Q: What is the starting design, and how does it sit on its target?

A: It is a nanobody against bacterial small ribosomal subunit protein uS8. The structures and effects described here all come from computational prediction, with nothing measured.

Q: The target sequence is MDTIADMFSAIKNAISRRKDYVDVPSSKIKEAILELLKKEGYIRDWERLEGEGYKKGTQYTLRIHLKYLDSRKQESAIKGMVKVSKPGRRIYVPKHSMPYVQKGLGVAILSTDAGVLTDHQARKIGKGGEVIAYIW

The starting nanobody is QVQLQESGGGLVQAGGSLRLSCAASGTTVSENVMGWYRQAPGKERELVAGIYPDGTTKYADSVKSRFTISRDNAKNTVYLQMNSLKPEDTAVYYCAALVFARILRPYWGQGTQVTVSS

Modelled complex:
Amino acid sequence: MDTIADMFSAIKNAISRRKDYVDVPSSKIKEAILELLKKEGYIRDWERLEGEGYKKGTQYTLRIHLKYLDSRKQESAIKGMVKVSKPGRRIYVPKHSMPYVQKGLGVAILSTDAGVLTDHQARKIGKGGEVIAYIW
Amino acid sequence: QVQLQESGGGLVQAGGSLRLSCAASGTTVSENVMGWYRQAPGKERELVAGIYPDGTTKYADSVKSRFTISRDNAKNTVYLQMNSLKPEDTAVYYCAALVFARILRPYWGQGTQVTVSS
Repeated sequence: MDTIADMFSAIKNAISRRKDYVDVPSSKIKEAILELLKKEGYIRDWERLEGEGYKKGTQYTLRIHLKYLDSRKQESAIKGMVKVSKPGRRIYVPKHSMPYVQKGLGVAILSTDAGVLTDHQARKIGKGGEVIAYIW
Repeated sequence: QVQLQESGGGLVQAGGSLRLSCAASGTTVSENVMGWYRQAPGKERELVAGIYPDGTTKYADSVKSRFTISRDNAKNTVYLQMNSLKPEDTAVYYCAALVFARILRPYWGQGTQVTVSS
């Protein structure tokens, strides 16, 4: 139903089990979100897994390498994630009403016509969009 | 309208303790990201502590283990317990709310002064 929310649930579940990674079905928007999470330091890395016998047009697997702040995996770099826009309840903001997450509290992720951006990036270029999620 | 009112600041000797309070109206603290920021003269405002709707907390490294953020949902109030205070903790402390119902709109209190004498 909501494939982005499914990815977030998979990440949360994997973190609760102290896993090193979690695999999810690919999509362009998931890749864009994961790149932002990597850039912001919430995950260690992500990669596209192209298995044996890959055929063009089939869905890849995305491997998400989880980031922990300690060697015993007791404290994740991701403290929480929430999907703001939901099926049937889309949250759109114009450029003059953009969220501004103060430094240190996390990041909002927006879908704009310039791409998937953080709240800071979208504010800097003056673009509004759909508020996808908030990560902290 | 969302209003945040800080209290509990003042002058204290190094090693002492203070408890800051942030009473909220026009919003429910448990539904928001609530935080304490501080600003010393000539410095940028910095995060001290945050508490999230699911109850998780976050602290700046400089205050970790000395400060504790908490909330009382019945009183719609957020607290910052500050122990083992140091002169470098001297600053104006601000309560902040990031309100999801207002599309993650930030709100600030007016601030309360904390001065730690050596």

With each chain numbered sequentially, which residues meet?

A: The binder's V33, Y37, L47, Y52 and K58 gather around the target's Q102 to L105 loop, with Y37, Y52 and K58 hydrogen bonding to its backbone. In CDR3, the binder's L98, F100 and L104 lie against target Y134, while I103 rests on target I91 and V93.

Q: The first trial is N32S/R102G. What happens?

A: The modelled interaction gets stronger, and this becomes the working design. Binder position 32, in CDR1, has no steady contact before or after. In CDR3, R102 had none either, but G102 forms a backbone-to-backbone hydrogen bond with target Y92. The pose shifts, giving up some packing while binder F100 reaches target V84 and R89, and binder E44 forms a salt bridge with target K103. Glycine's flexibility may let the loop approach the target strand, though neither substitution is tested alone.

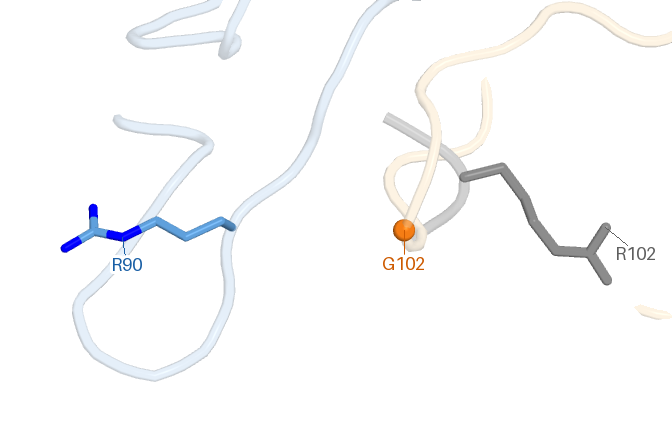
R102G near target R90, with the old binder laid onto the new pose; old side chains are gray, new ones orange and target residues blue. Here and below, any dashes link polar atoms that lie close in one sampled model; only those that persist from model to model count as bonds in the text.

Q: What about G102L/L104I, both in CDR3?

A: The modelled interaction becomes much weaker. Binder G102 and L104 each had a backbone hydrogen bond with target Y92, and L104 packed against target V93 and V131. Both bonds disappear, and the new side chains only graze the surface. Added bulk at 102 or branching near the backbone at 104 could keep the loop from lying along the strand.

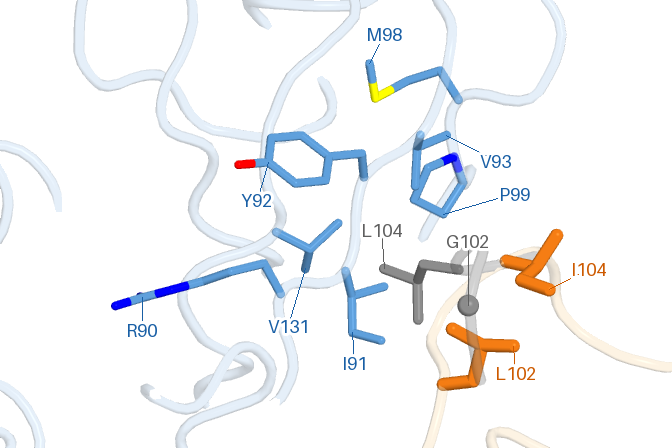
G102L/L104I beside target I91, Y92, V93, P99 and V131.

Q: How does V33I fare?

A: It greatly weakens the modelled interaction. The binder's V33, in CDR1, nestles against target L105 and Y134. Isoleucine keeps L105 but trades Y134 for W136, and the pose shifts, costing binder Y37 and E44 their polar contacts with target K103. One extra carbon seems to be more than this spot comfortably holds.

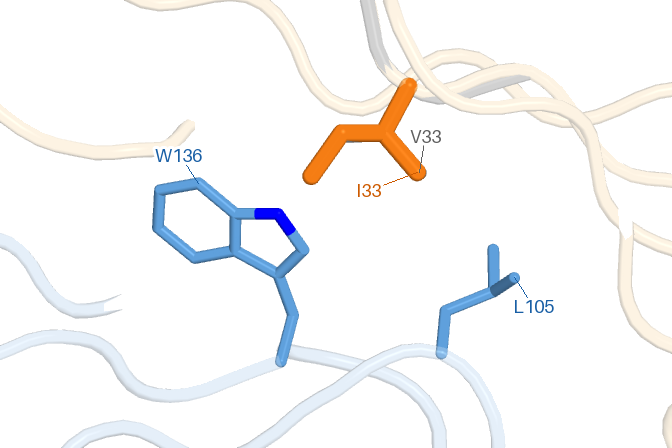
V33I with target L105 and W136, the old binder laid onto the new pose.

Q: And Y52N, in CDR2?

A: The modelled interaction is far weaker. The binder's tyrosine hydrogen bonds to the backbone of target L105 and packs against both L105 and W136. Asparagine retains only the W136 contact, and polar contacts elsewhere drop away. It is probably too short to do both jobs.

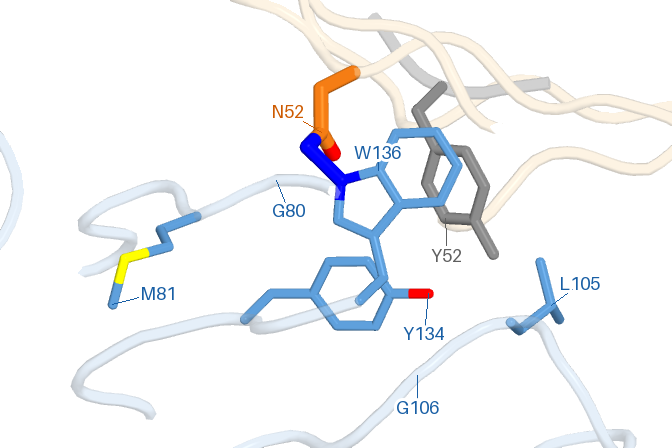
Y52N near target L105, Y134 and W136.

Q: What does T56S/P106L do?

A: It strengthens the modelled interaction, so both substitutions join the working design. In CDR2, binder S56 preserves threonine's hydrogen bond to target W136. In CDR3, binder P106 touched target P99 and V101, whereas leucine rests on V101 alone. A salt bridge also appears between binder K64 and target E75. These modest changes do not reveal which substitution matters more.

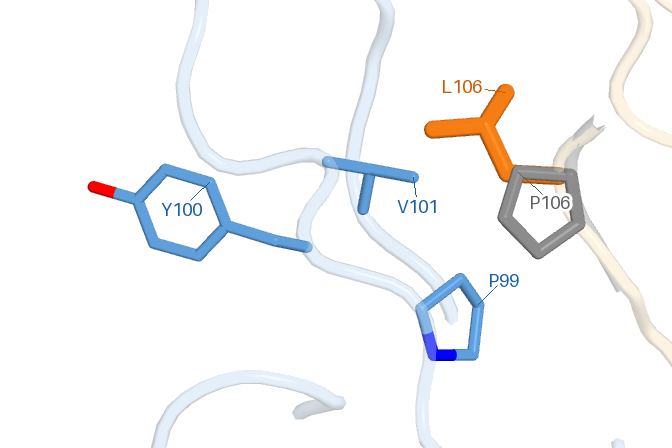
P106L beside target P99, Y100 and V101.

Q: Suppose that serine is replaced, in S56L?

A: The modelled interaction weakens sharply. Leucine has no hydroxyl to bond with target W136 and leans on target K79 instead, while the binder's K64 salt bridge is lost. Since threonine and serine both make that hydrogen bond, a small hydroxyl side chain appears to suit the position.

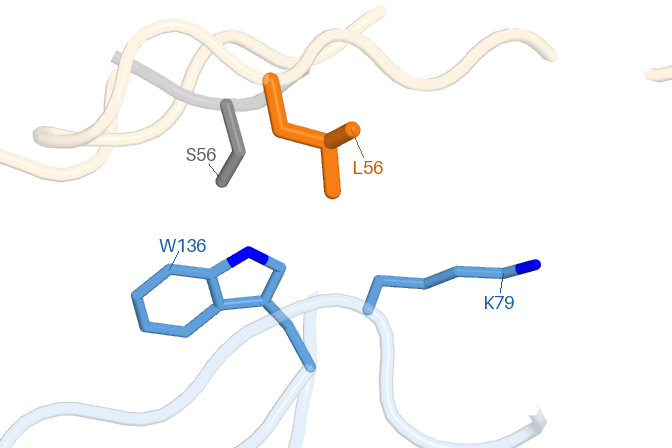
S56L with target K79 and W136.

Q: What comes of F100V/G102W?

A: A much weaker modelled interaction. Binder F100 spanned target V84 and Y134 and made a backbone hydrogen bond to target R89; valine keeps only Y134. Tryptophan at binder 102 merely brushes target R89 and I91. The pose moves, and binder positions 102 and 104 both lose their backbone bonds to target Y92. Crowding at 102 would fit the earlier leucine result, but the smaller side chain at 100 may contribute too.

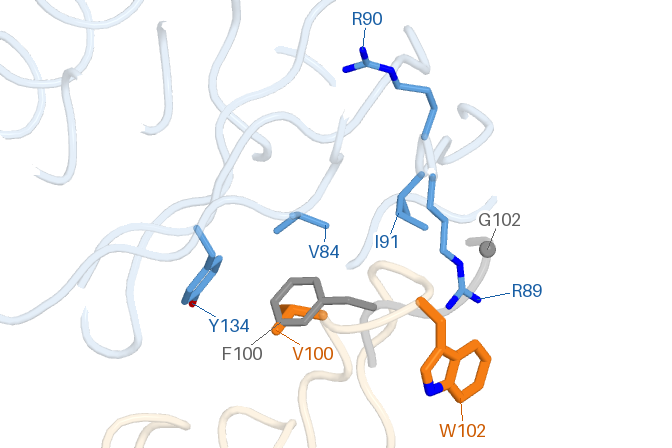
F100V/G102W near target V84, R89, I91 and Y134.

Q: How about G35L/F100H?

A: The modelled interaction is far weaker, and the complex cannot be placed with confidence, so no new contacts can be trusted. Binder G35, in CDR1, lay just within reach of target L105, where leucine might not fit. Histidine also puts a more polar ring where binder F100 met target V84 and Y134. Either explanation is conjecture.

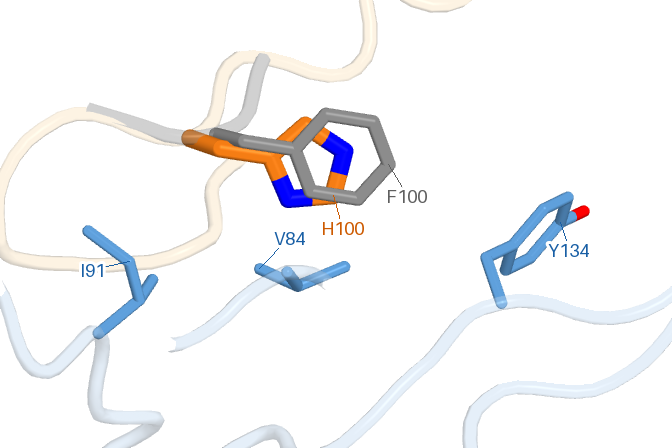
F100H with target V84, I91 and Y134.

Q: What is the result of Y52R?

A: The modelled interaction drops steeply. Binder R52 abandons target L105 and W136, instead bonding to the backbone of target A77 and lying against K79. CDR3 loses contacts as well. A flexible, charged chain finds other partners but apparently cannot replace a ring seated on this hydrophobic patch.

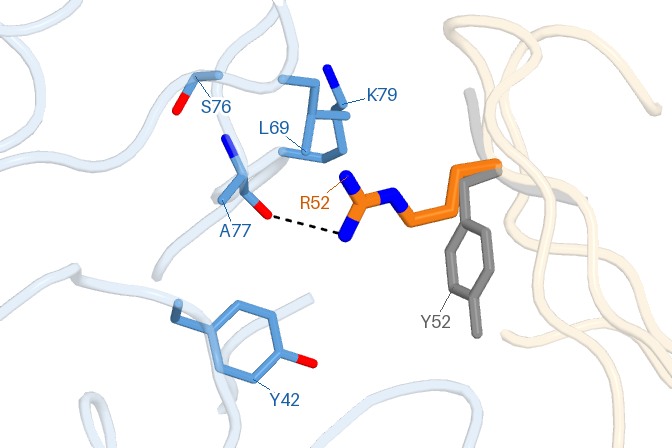
Y52R near target S76, A77 and K79, the old binder laid onto the new pose.

Q: And I103T, in CDR3?

A: The modelled interaction grows stronger, and T103 enters the working design. The binder's isoleucine packed against target P94, whereas threonine hydrogen bonds to the backbone of target Y92. The gain comes despite losing the K64 salt bridge and the backbone bonds from binder F100 and G102. With only one substitution involved, this suggests that a small polar group suits the exposed strand edge better than a hydrophobic one.

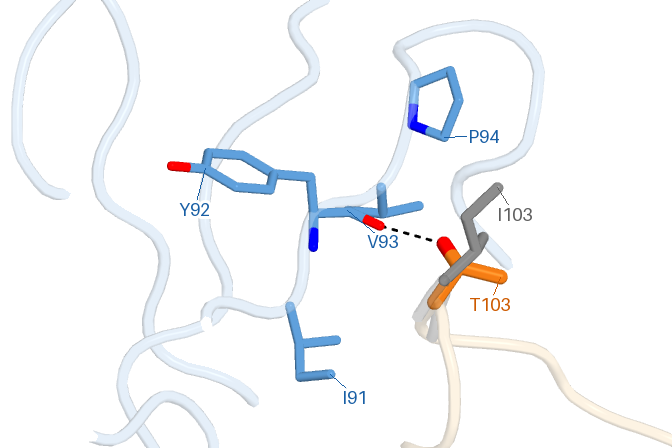
I103T beside target I91, Y92, V93 and P94.

Q: What happens with V33I/L106S?

A: The modelled interaction becomes much weaker. This time binder I33 keeps both of valine's partners, target L105 and Y134. Binder S106, however, only skims target P99 to V101, where leucine had packed against V101. Losing that hydrophobic cover is a plausible cost, but V33I was unfavorable alone, so serine cannot take all the blame.

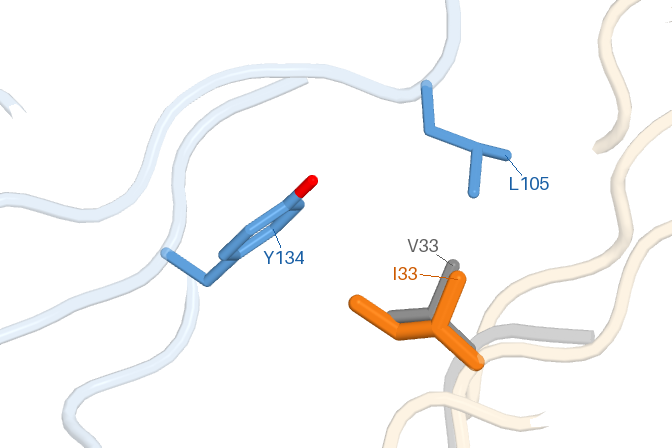
V33I with target L105 and Y134.

Q: What about Y52R/L98N?

A: The pair weakens the modelled interaction greatly and leaves the binding position uncertain. It removes the binder's tyrosine from target L105 and W136, and its CDR3 leucine from target Y134. Putting polar residues at both hydrophobic contacts may undermine the interface, though Y52R already did poorly by itself.

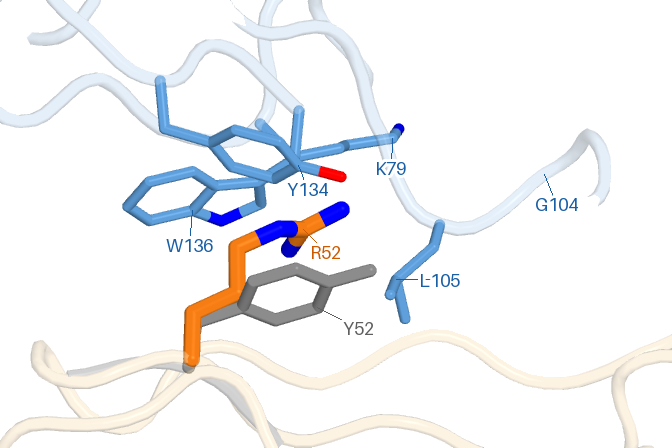
Y52R near target L105, Y134 and W136, the variant laid onto the earlier design's pose.

Q: How does Y52F/T103I turn out?

A: The modelled interaction is far weaker. Binder F52 still packs against target L105 and W136 but lacks the hydroxyl that bonded to L105's backbone. Binder I103 returns to target P94, giving up threonine's bond to target Y92. Several CDR3 backbone bonds reappear without making up the difference, and binder L106 leaves target V101. Both missing hydroxyls may matter.

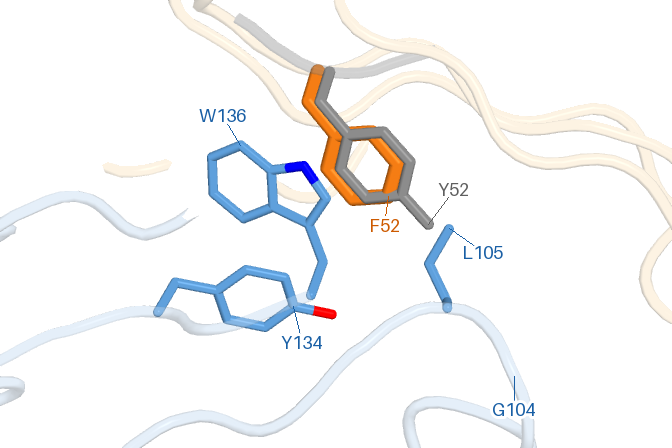
Y52F beside target G104, L105, Y134 and W136.

Q: And Y52F/K58R, both in CDR2?

A: The modelled interaction gets weaker. Binder F52 again keeps its packing without the hydrogen bond. Binder K58 bonded to the backbone of target G104 and touched W136, while arginine simply rests against G104. Binder P53 and D54 make new contacts with target W136, but S56 loses its bond there. The two lost bonds to the target loop are a likely cause, though their shares cannot be separated.

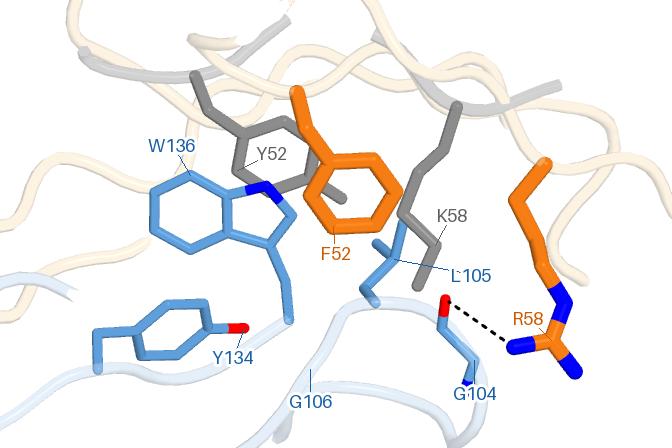
Y52F/K58R with target G104, L105, Y134 and W136.

Q: What does L98K/L104I do?

A: It makes the modelled interaction much weaker. Binder K98 keeps leucine's packing on target Y134 and adds a hydrogen bond to it, plus a salt bridge with target D119. Binder I104 touches the same target V93, P99 and V131 as leucine did. The contacts do not explain the decline; burying a charge or fitting a differently branched side chain might carry a cost.

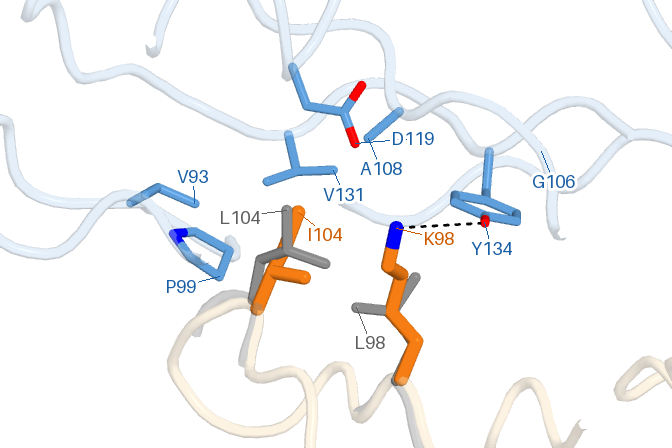
L98K/L104I near target V93, P99, D119, V131 and Y134.

Q: What follows from D54E/T103L?

A: The modelled interaction weakens considerably. In CDR2, binder E54 keeps aspartate's contact with target W136 and adds a hydrogen bond. Binder L103 packs against target Y92 and P94 but loses threonine's bond to the Y92 backbone, and binder L106 slips off target V101. This fits a preference for threonine at 103, although glutamate's own effect is unknown.

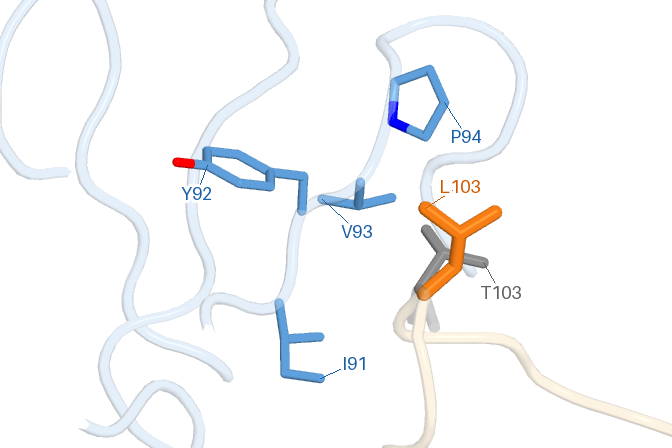
T103L beside target I91, Y92, V93 and P94.

Q: Which design comes out best overall?

A: The one carrying N32S/T56S/R102G/I103T/P106L. Its modelled interaction is much stronger than the starting design's, and its interface is predicted with confidence.

Its sequence is QVQLQESGGGLVQAGGSLRLSCAASGTTVSESVMGWYRQAPGKERELVAGIYPDGSTKYADSVKSRFTISRDNAKNTVYLQMNSLKPEDTAVYYCAALVFAGTLRLYWGQGTQVTVSS

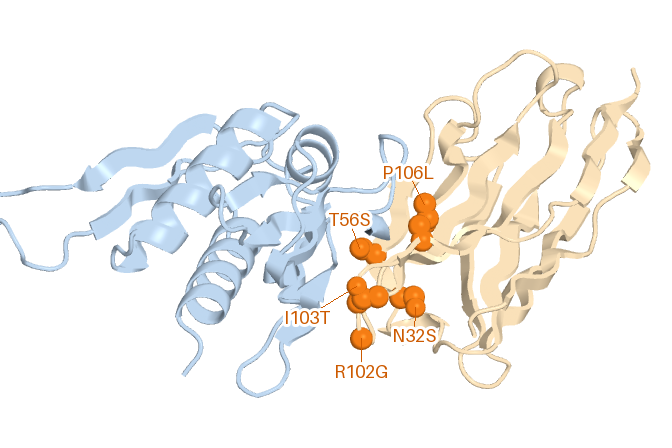
The whole final complex, with the target pale blue, the binder pale orange and side chains that differ from the start as orange spheres.

Q: What does this target want from a binder?

A: The predictions favor closely fitted hydrophobic side chains, with hydrogen bonds to the target's exposed backbone. Around target L105, Y134 and W136, that means valine at binder 33, leucine at 47 and 98, phenylalanine at 100, and tyrosine at 52, which supplies both a ring and a hydroxyl. Binder K58 bonds to target G104, and a small hydroxyl side chain at binder 56 meets target W136.

Along the target's Y92 strand, they favor glycine at binder 102, threonine at 103 for the backbone bond, and leucine at 104 against target V93, P99 and V131. Leucine at binder 106 covers target V101.

They disfavor enlarging binder 33, replacing Y52, and putting hydrophobic side chains at 56 or 103. Bulk at 35 or 102, polar residues at 98, smaller or more polar ones at 100 and isoleucine at 104 also look unfavorable, though that evidence comes only from paired substitutions. An added hydrogen bond or salt bridge does not by itself ensure stronger predicted binding.